# Side-chain swaps in a minibinder for a Myroides peroxiredoxin

Our target is thioredoxin-dependent peroxiredoxin from Myroides.

Here is its sequence: MKDIKQELEAISVGMQSQVPTETLNAFGQSIADLQTIEFGKTSEEGMQFSGVAVLSEDGREISVLDLFQGKRMLVSFVRGSWCPFCNVEIGHLLAYYEELKAMNVEVMVISPMNIEAIKQWKVDMGMPFTIAQDKELKLSKSLGIDFELQDFVQPHYEALGIDVKAINDTEKAELVLPAVFLLDENGSITYRYMDVNYGNRLDLKEVIAKLS

And here is our starting minibinder: MTIEEGKEVLRPKAEKIAAAMVKELEEIKRKNGGGFEGKKKYKLAFDKLVLQFIFKIRLAYVMMDPDDDPPSEDMPQLIEQVYEDNPELRNML

The predicted pose of the binder on its target:
């Protein structure tokens, strides 16, 4: 198992060599501006997780709380398959999945991407866990972890071939912060990771040690 | 995964992306002609599509082997090989 921090750094270094400086600067300013916003006020540790429905890969609307009733859950919010940092995170989840399952912790991944993109991503990555669409970011909004991509940075996403509105099937270019929630058997949030800097991800090794 | 194994897995995806690029560039050329403004629009579109191609190939590598460091010094070689294998894209350059 490789260190996820090393993998994330390798992605960052590669982007610096291949992405125009003006685009990197725009991404950096986008992060800096978001750091002035208070996120997650409705999803703090100790609160009940939101019951807002998501669209499962088989086309059913389901609440996260109803899906794995009576089990602990790890619920990961990811930006999409277009994000290399999200793909590293999925690889990290894959590496820990059997251990989490042995600890009676169910894994669910949530993305605002349309259901066809989600299904393709599951196939491409060989995901053994549930992945669902947060349609119109309704669940993310109820948790306070959504944002509208700033006007100045949107052309830089487009320059990389990322059409956020099209892939999320939304009228506005909206994204979710990378976030991970641990839920107890009653759906209470026992742990939250959330970061405005999309280049950072939770190291599951530290969380698993606390669950043991 | 070796770089040679990566090139073979990436080839079908690169061919699909290259075909889409060629199609878009031909449409721009058809709509805007070969004059100064047409050549300017073509060049701008070409630069954008090359950037998108590089990004998509790098992303495909990450998706194939998320536990392996992307080959930072090897990515130009993978990208150049893709150009060599897709002559219609090279002809649009």
């Amino acid at each position: 198992m490789k260190d996820i921090k090393q993998e994330l750094e390798a992605i960052s270094v590669g982007m610096q060599s291949q992405v125009p400086t003006e685009t990197l600067n725009a991404f950096g300013q986008s992060i800096a501006d978001l750091q002035t916003i208070e996120f997650g006020k409705t999803s703090e540790e100790g609160m009940q997780f939101s019951g807002v429905a998501v669209l499962s890969e088989d086309g059913r609307e389901i609440s996260v709380l109803d899906l794995f009733q009576g089990k602990r859950m790890l619920v990961s919010f990811v930006r999409g398959s277009w994000c290399p940092f999200c793909n590293v995170e999925i690889g990290h989840l894959l590496a820990y999945y059997e251990e989490l399952k042995a600890m009676n912790v169910e894994v669910m991944v949530i993305s605002p991407m349309n259901i066809e993109a989600i299904k393709q991503w599951k196939v491409d990555m060989g995901m053994p866990f549930t992945i669902a669409q947060d349609k119109e970011l309704k669940l993310s909004k109820s948790l306070g972890i959504d944002f509208e991509l700033q006007d100045f940075v949107q052309p830089h996403y487009e320059a990389l071939g990322i059409d956020v509105k099209a892939i999320n099937d939304t009228e506005k270019a909206e994204l979710v912060l990378p976030a991970v929630f641990l839920l107890d058997e009653n759906g209470s949030i026992t742990y939250r990771y959330m970061d405005v800097n999309y280049g950072n991800r939770l190291d599951l090794k530290e969380v698993i040690a606390k669950l043991s | 995964m070796t770089i040679e194994e990566g090139k073979e897995v990436l080839r079908p995806k690169a061919e699909k992306i290259a075909a889409a690029m060629v199609k878009e560039l031909e449409e721009i050329k058809r709509k805007n002609g070969g004059g100064f403004e047409g050549k300017k629009k073509y060049k701008l579109a070409f630069d954008k599509l090359v950037l998108q191609f590089i990004f998509k190939i790098r992303l495909a590598y990450v998706m194939m082997d998320p536990d392996d460091d992307p080959p930072s010094e090897d990515m130009p070689q993978l990208i150049e090989q893709v150009y060599e294998d897709n002559p219609e894209l090279r002809n649009m350059l």

The structures and binding effects are all model predictions, so experiments might tell another story.

## M63D

It would seem that M63D leaves predicted affinity lower than at the start. M63, on the binder's second helix, rests against the target's N87, D124 and M125. The variant has no reliable pose, but aspartate probably sacrifices nonpolar contact while bringing a like charge toward D124.

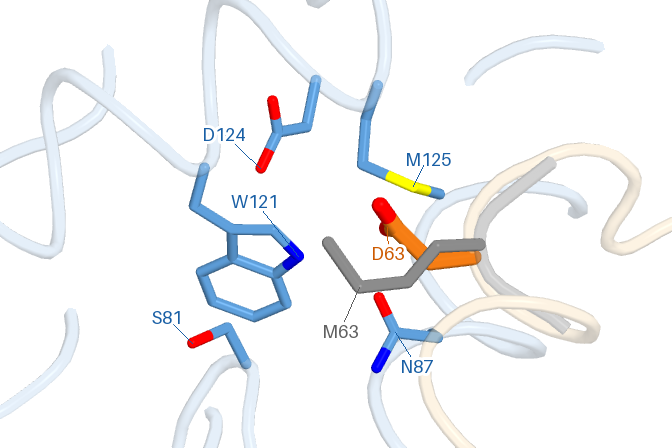
Here is M63D overlaid on the earlier pose, old side chain gray, new one orange, and target residues including N87, D124 and M125 blue. Here and below, any dashes link polar atoms that lie close in one sampled model; the discussion ignores those that don't recur across predictions.

## F55A

On this prediction, F55A would make binding weaker. On the same helix, F55 meets a hydrophobic patch formed by target P84, L160 and I162. Alanine's methyl group presumably cannot fill the ring's space, and the binder's placement becomes uncertain.

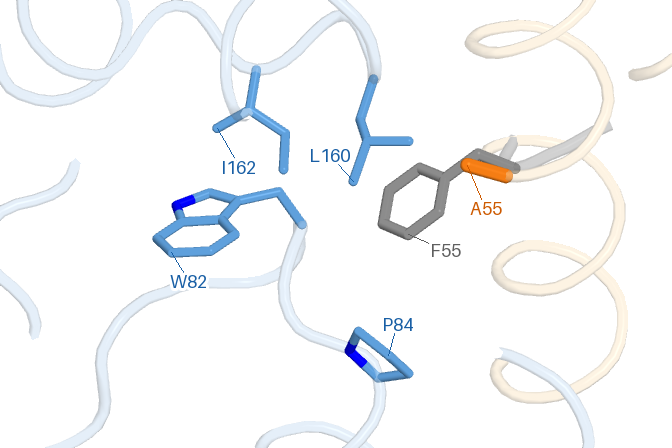
F55A is overlaid on the earlier pose beside target P84, L160 and I162.

## L51Y

Now, when it comes to L51Y, predicted binding gets worse. L51, also on helix 2, sits against target P20 and L160. Tyrosine may be too bulky there, though we have no dependable pose to check.

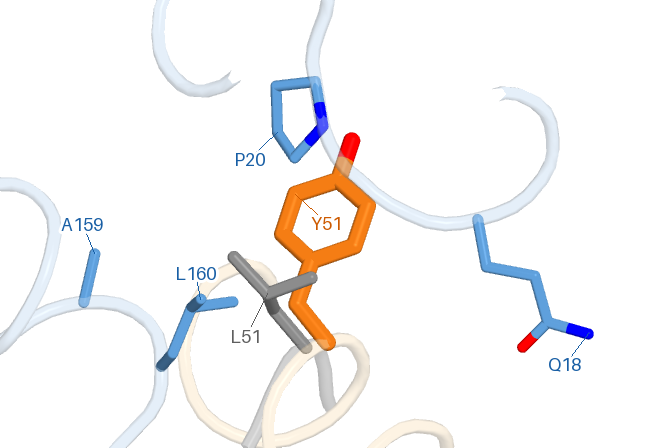
We see L51Y with target P20 and L160.

## Q52Y

Once Q52Y is in the sequence, we expect lower affinity. The binder's Q52 hydrogen-bonds to the backbone of target E158 and touches L160 and G161. The variant cannot be placed confidently, perhaps because a rigid ring cannot reproduce glutamine's bond.

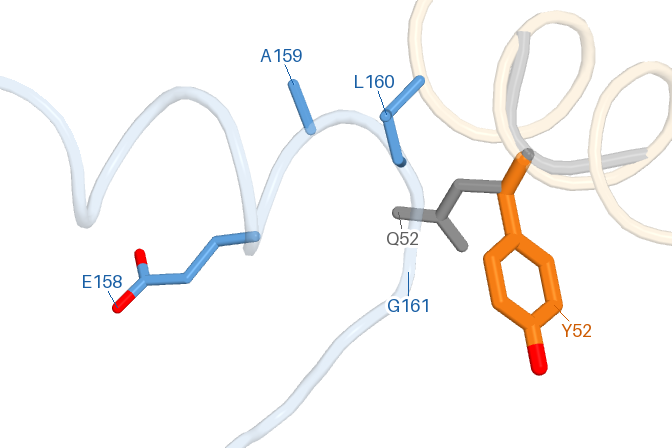
Q52Y is laid onto the earlier pose near target E158, L160 and G161.

## L59F

It would seem that L59F lowers computed affinity. L59, on helix 2, nestles against target W82 and P84. Phenylalanine is hydrophobic too, yet yields no convincing pose, which suggests that shape matters here.

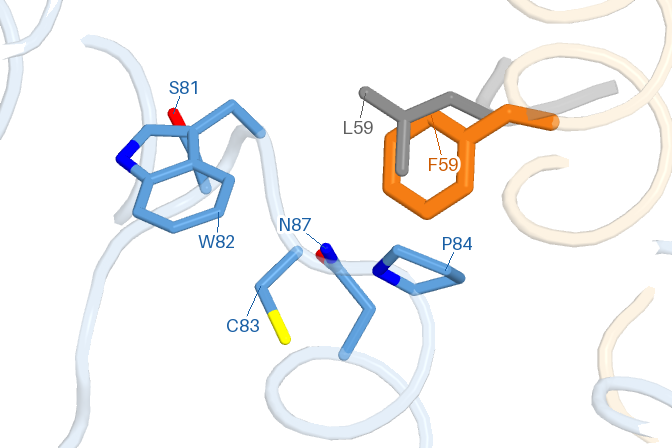
L59F appears with target W82 and P84.

## Q52W

On this prediction, Q52W would weaken binding. The swap removes the amide that bonds to the target's backbone at E158. The resulting pose is uncertain, but like tyrosine, tryptophan seems a poor substitute for a slender polar side chain.

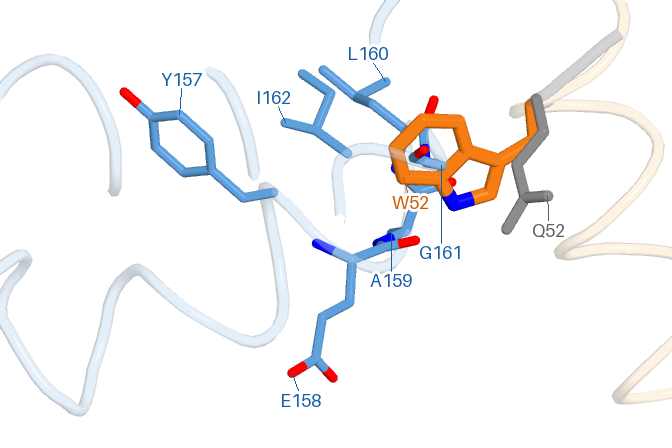
Q52W is overlaid on the earlier pose along target Y157 through I162.

## I54K

Now, with I54K, modelled binding gets better. I54, on helix 2, leans on target Q18, whereas lysine makes no lasting target contact. The gains come nearby: binder R58 adds hydrogen bonds to target Q18 and the G14 backbone, and binder V62 reaches target V88. Removing isoleucine may let these neighbors settle in. We carry I54K forward in the best design so far.

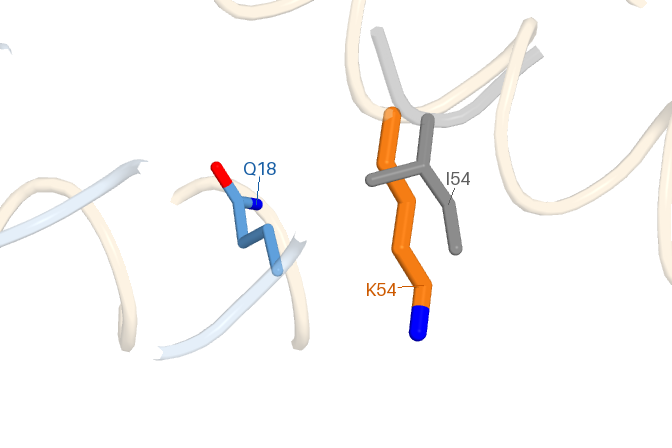
I54K is shown with target Q18.

## L59E

Once L59E joins I54K, predicted affinity is lower. We trade leucine's contact with target W82 and P84 for an unreliable pose. Burying a carboxylate against those rings would probably be costly.

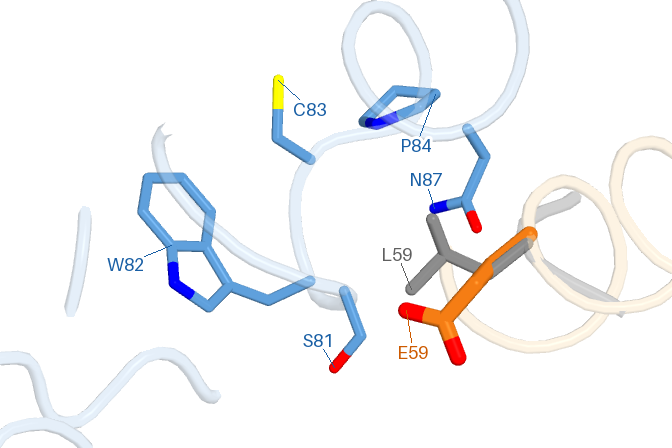
L59E is laid onto the earlier pose beside target W82 and P84.

## L51W

It would seem that L51W leaves predicted affinity far lower. Leucine fits against target P20 and L160, while tryptophan, like tyrosine, finds no clear placement. Large rings may simply crowd this spot.

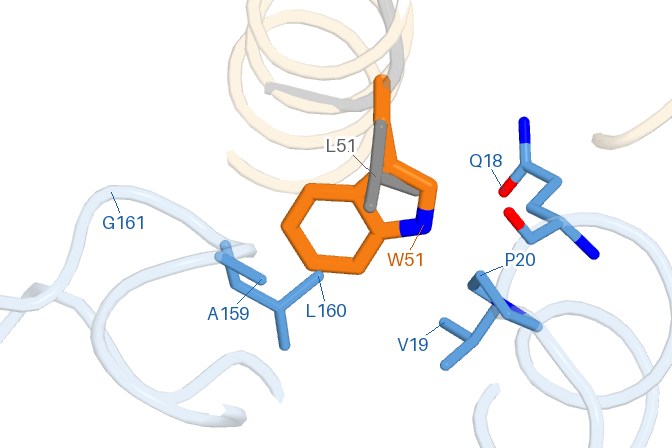
L51W is overlaid on the earlier pose near target P20 and L160.

## Q52V

On this prediction, Q52V would make binding much weaker. In the best design so far, Q52 bonds to the backbone of target A159. Valine's side chain cannot hydrogen-bond, and the pose becomes doubtful. With small and large replacements both losing, the amide itself looks important.

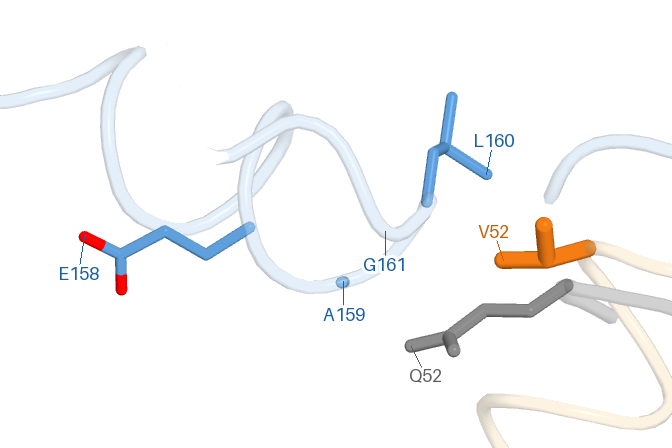
We see Q52V with target E158 through G161.

## F55R

Now, when it comes to F55R, computed binding gets far worse. Arginine brings charge to where phenylalanine covers target P84, L160 and I162. No trustworthy pose emerges, plausibly because that patch offers the charge no partner.

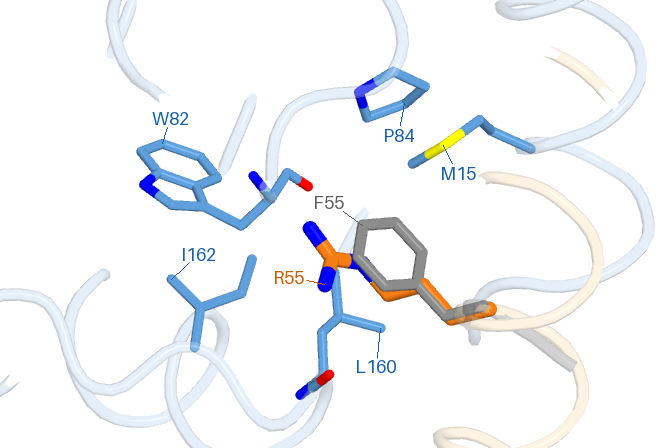
F55R is laid onto the earlier pose among target P84, L160 and I162.

## F55L

Once F55L is in the sequence, we expect much lower affinity. Leucine keeps the position nonpolar, yet the binder's placement is again unclear. The patch around target P84 and L160 apparently needs phenylalanine's broad, flat ring.

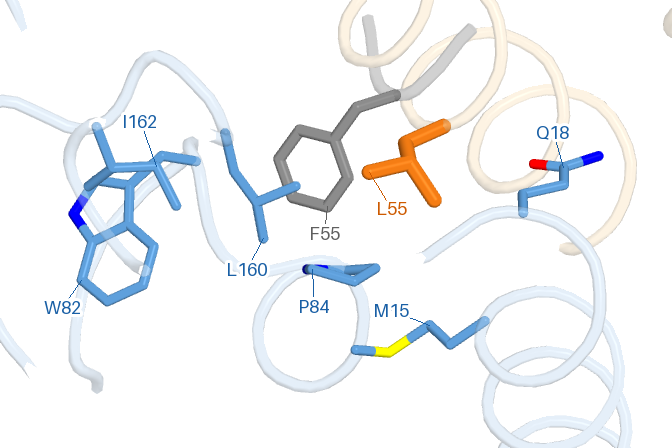
F55L appears with target P84, L160 and I162.

## D69R

It would seem that D69R leaves predicted affinity far higher. D69, in a binder loop, forms a salt bridge with target K2 in the best design so far, and lies near the like-charged E7 in the starting design. Arginine forms a salt bridge with E7 instead, probably turning a repulsive neighbor into a partner. We keep D69R alongside I54K.

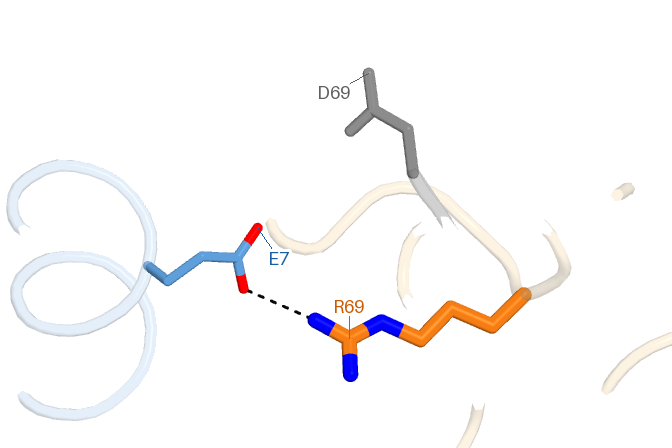
D69R is shown with target E7, the old binder laid onto the new pose.

## R58K

On this prediction, R58K would make binding weaker. R58, on helix 2, now touches target M15 and hydrogen-bonds to Q18. Lysine contacts M15 and I11 and bonds to the I11 backbone instead. Binder P76 and E80 also lose their hydrogen bonds to target Q18, and these losses may outweigh the gain.

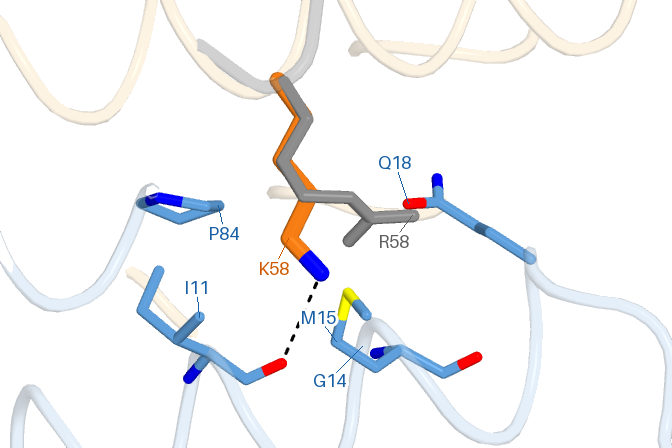
We see R58K with target I11, M15 and Q18.

## R58F

Now, when it comes to R58F, modelled binding gets far better. Phenylalanine gives up the hydrogen bond to target Q18 but lies against I11, G14, M15, Q18 and P84. This largely nonpolar surface seems to suit a ring better than either positive side chain.

Other contacts shift too. Binder F55 exchanges target I162 for V19, while binder V62 and P66 gain target P84 and E7, respectively. Binder M75 leaves target I11, and binder P76 loses its backbone bond to target Q18. R58F joins the best design so far.

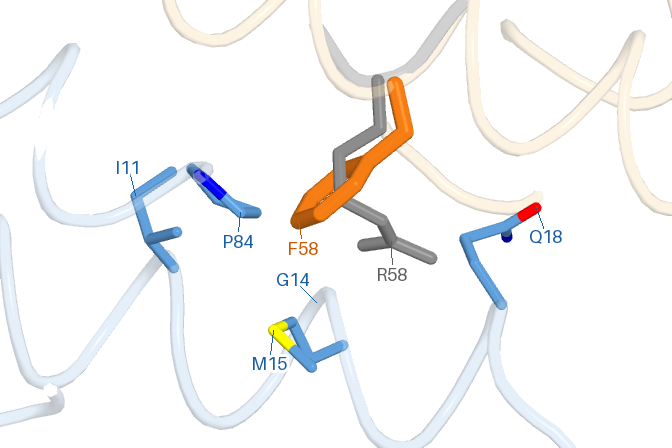
R58F appears among target I11, G14, M15, Q18 and P84.

## R69Y

Once R69Y is in the sequence, predicted affinity is lower. Tyrosine only grazes target K2 and E7, and binder P66 loses touch with target M1. Giving up arginine's salt bridge to E7 is the likely cost, so R69 stays.

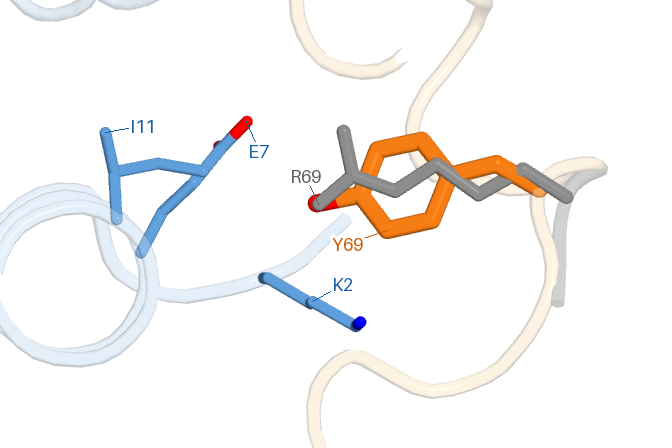
R69Y is shown with target K2, E7 and I11.

## P76S

It would seem that P76S leaves computed affinity about where it was. On the binder's third helix, proline rests on target S17, and serine hydrogen-bonds to it instead. That looks like an even trade, and we retain proline.

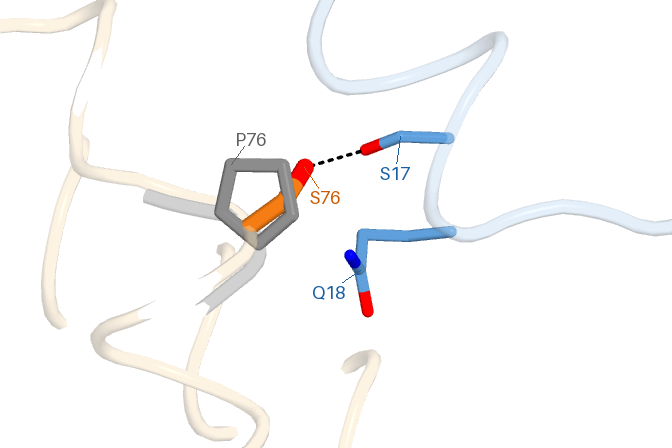
We see P76S with target S17 and Q18.

## K48M

On this prediction, K48M would make little difference to binding. K48, on helix 2, just brushes target E158 and A159. Methionine settles against A159, perhaps too peripheral a contact to matter, and we retain lysine.

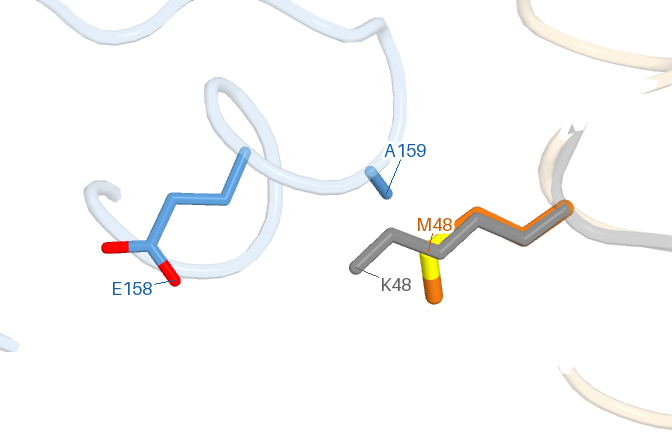
K48M appears beside target E158 and A159.

## I54K, R58F and D69R together

The overall best design carries these three swaps. It is predicted to bind far better than the start, with a confidently modelled interface.

Here is its sequence: MTIEEGKEVLRPKAEKIAAAMVKELEEIKRKNGGGFEGKKKYKLAFDKLVLQFKFKIFLAYVMMDPDDRPPSEDMPQLIEQVYEDNPELRNML

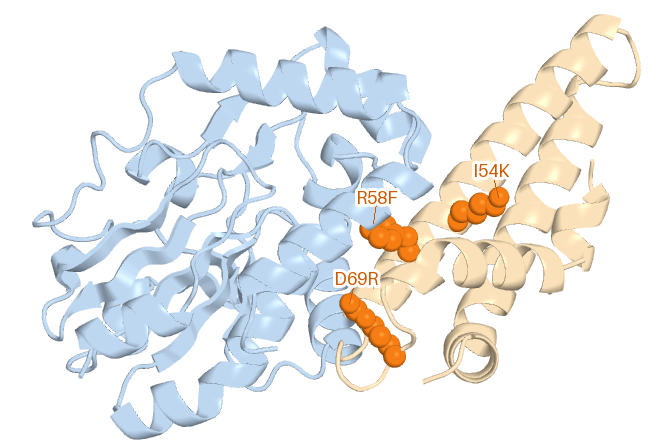
The whole final complex shows the target in pale blue and the binder in pale orange, with I54K, R58F and D69R as orange spheres.

So what does this target want? The predictions favor a mostly nonpolar face on binder helix 2. Phenylalanines at 55 and 58 share target P84, with the first reaching V19 and L160 and the second covering the helix around M15. Leucines at 51 and 59 fit against target P20 and W82, respectively, while binder V62 and M63 extend the face toward target N87.

Around that face, they favor glutamine at 52, bonding to the target's backbone at E158 and A159, and arginine at 69, paired with target E7. Lysine is preferred to isoleucine at 54, apparently indirectly, while 48 and 76 tolerate the swaps tried.

They argue against charge at 55 or 58, acids at 59, 63 or 69, aromatic rings at 51, 52 or 59, a smaller side chain at 55, and giving up either the amide at 52 or the salt bridge to target E7.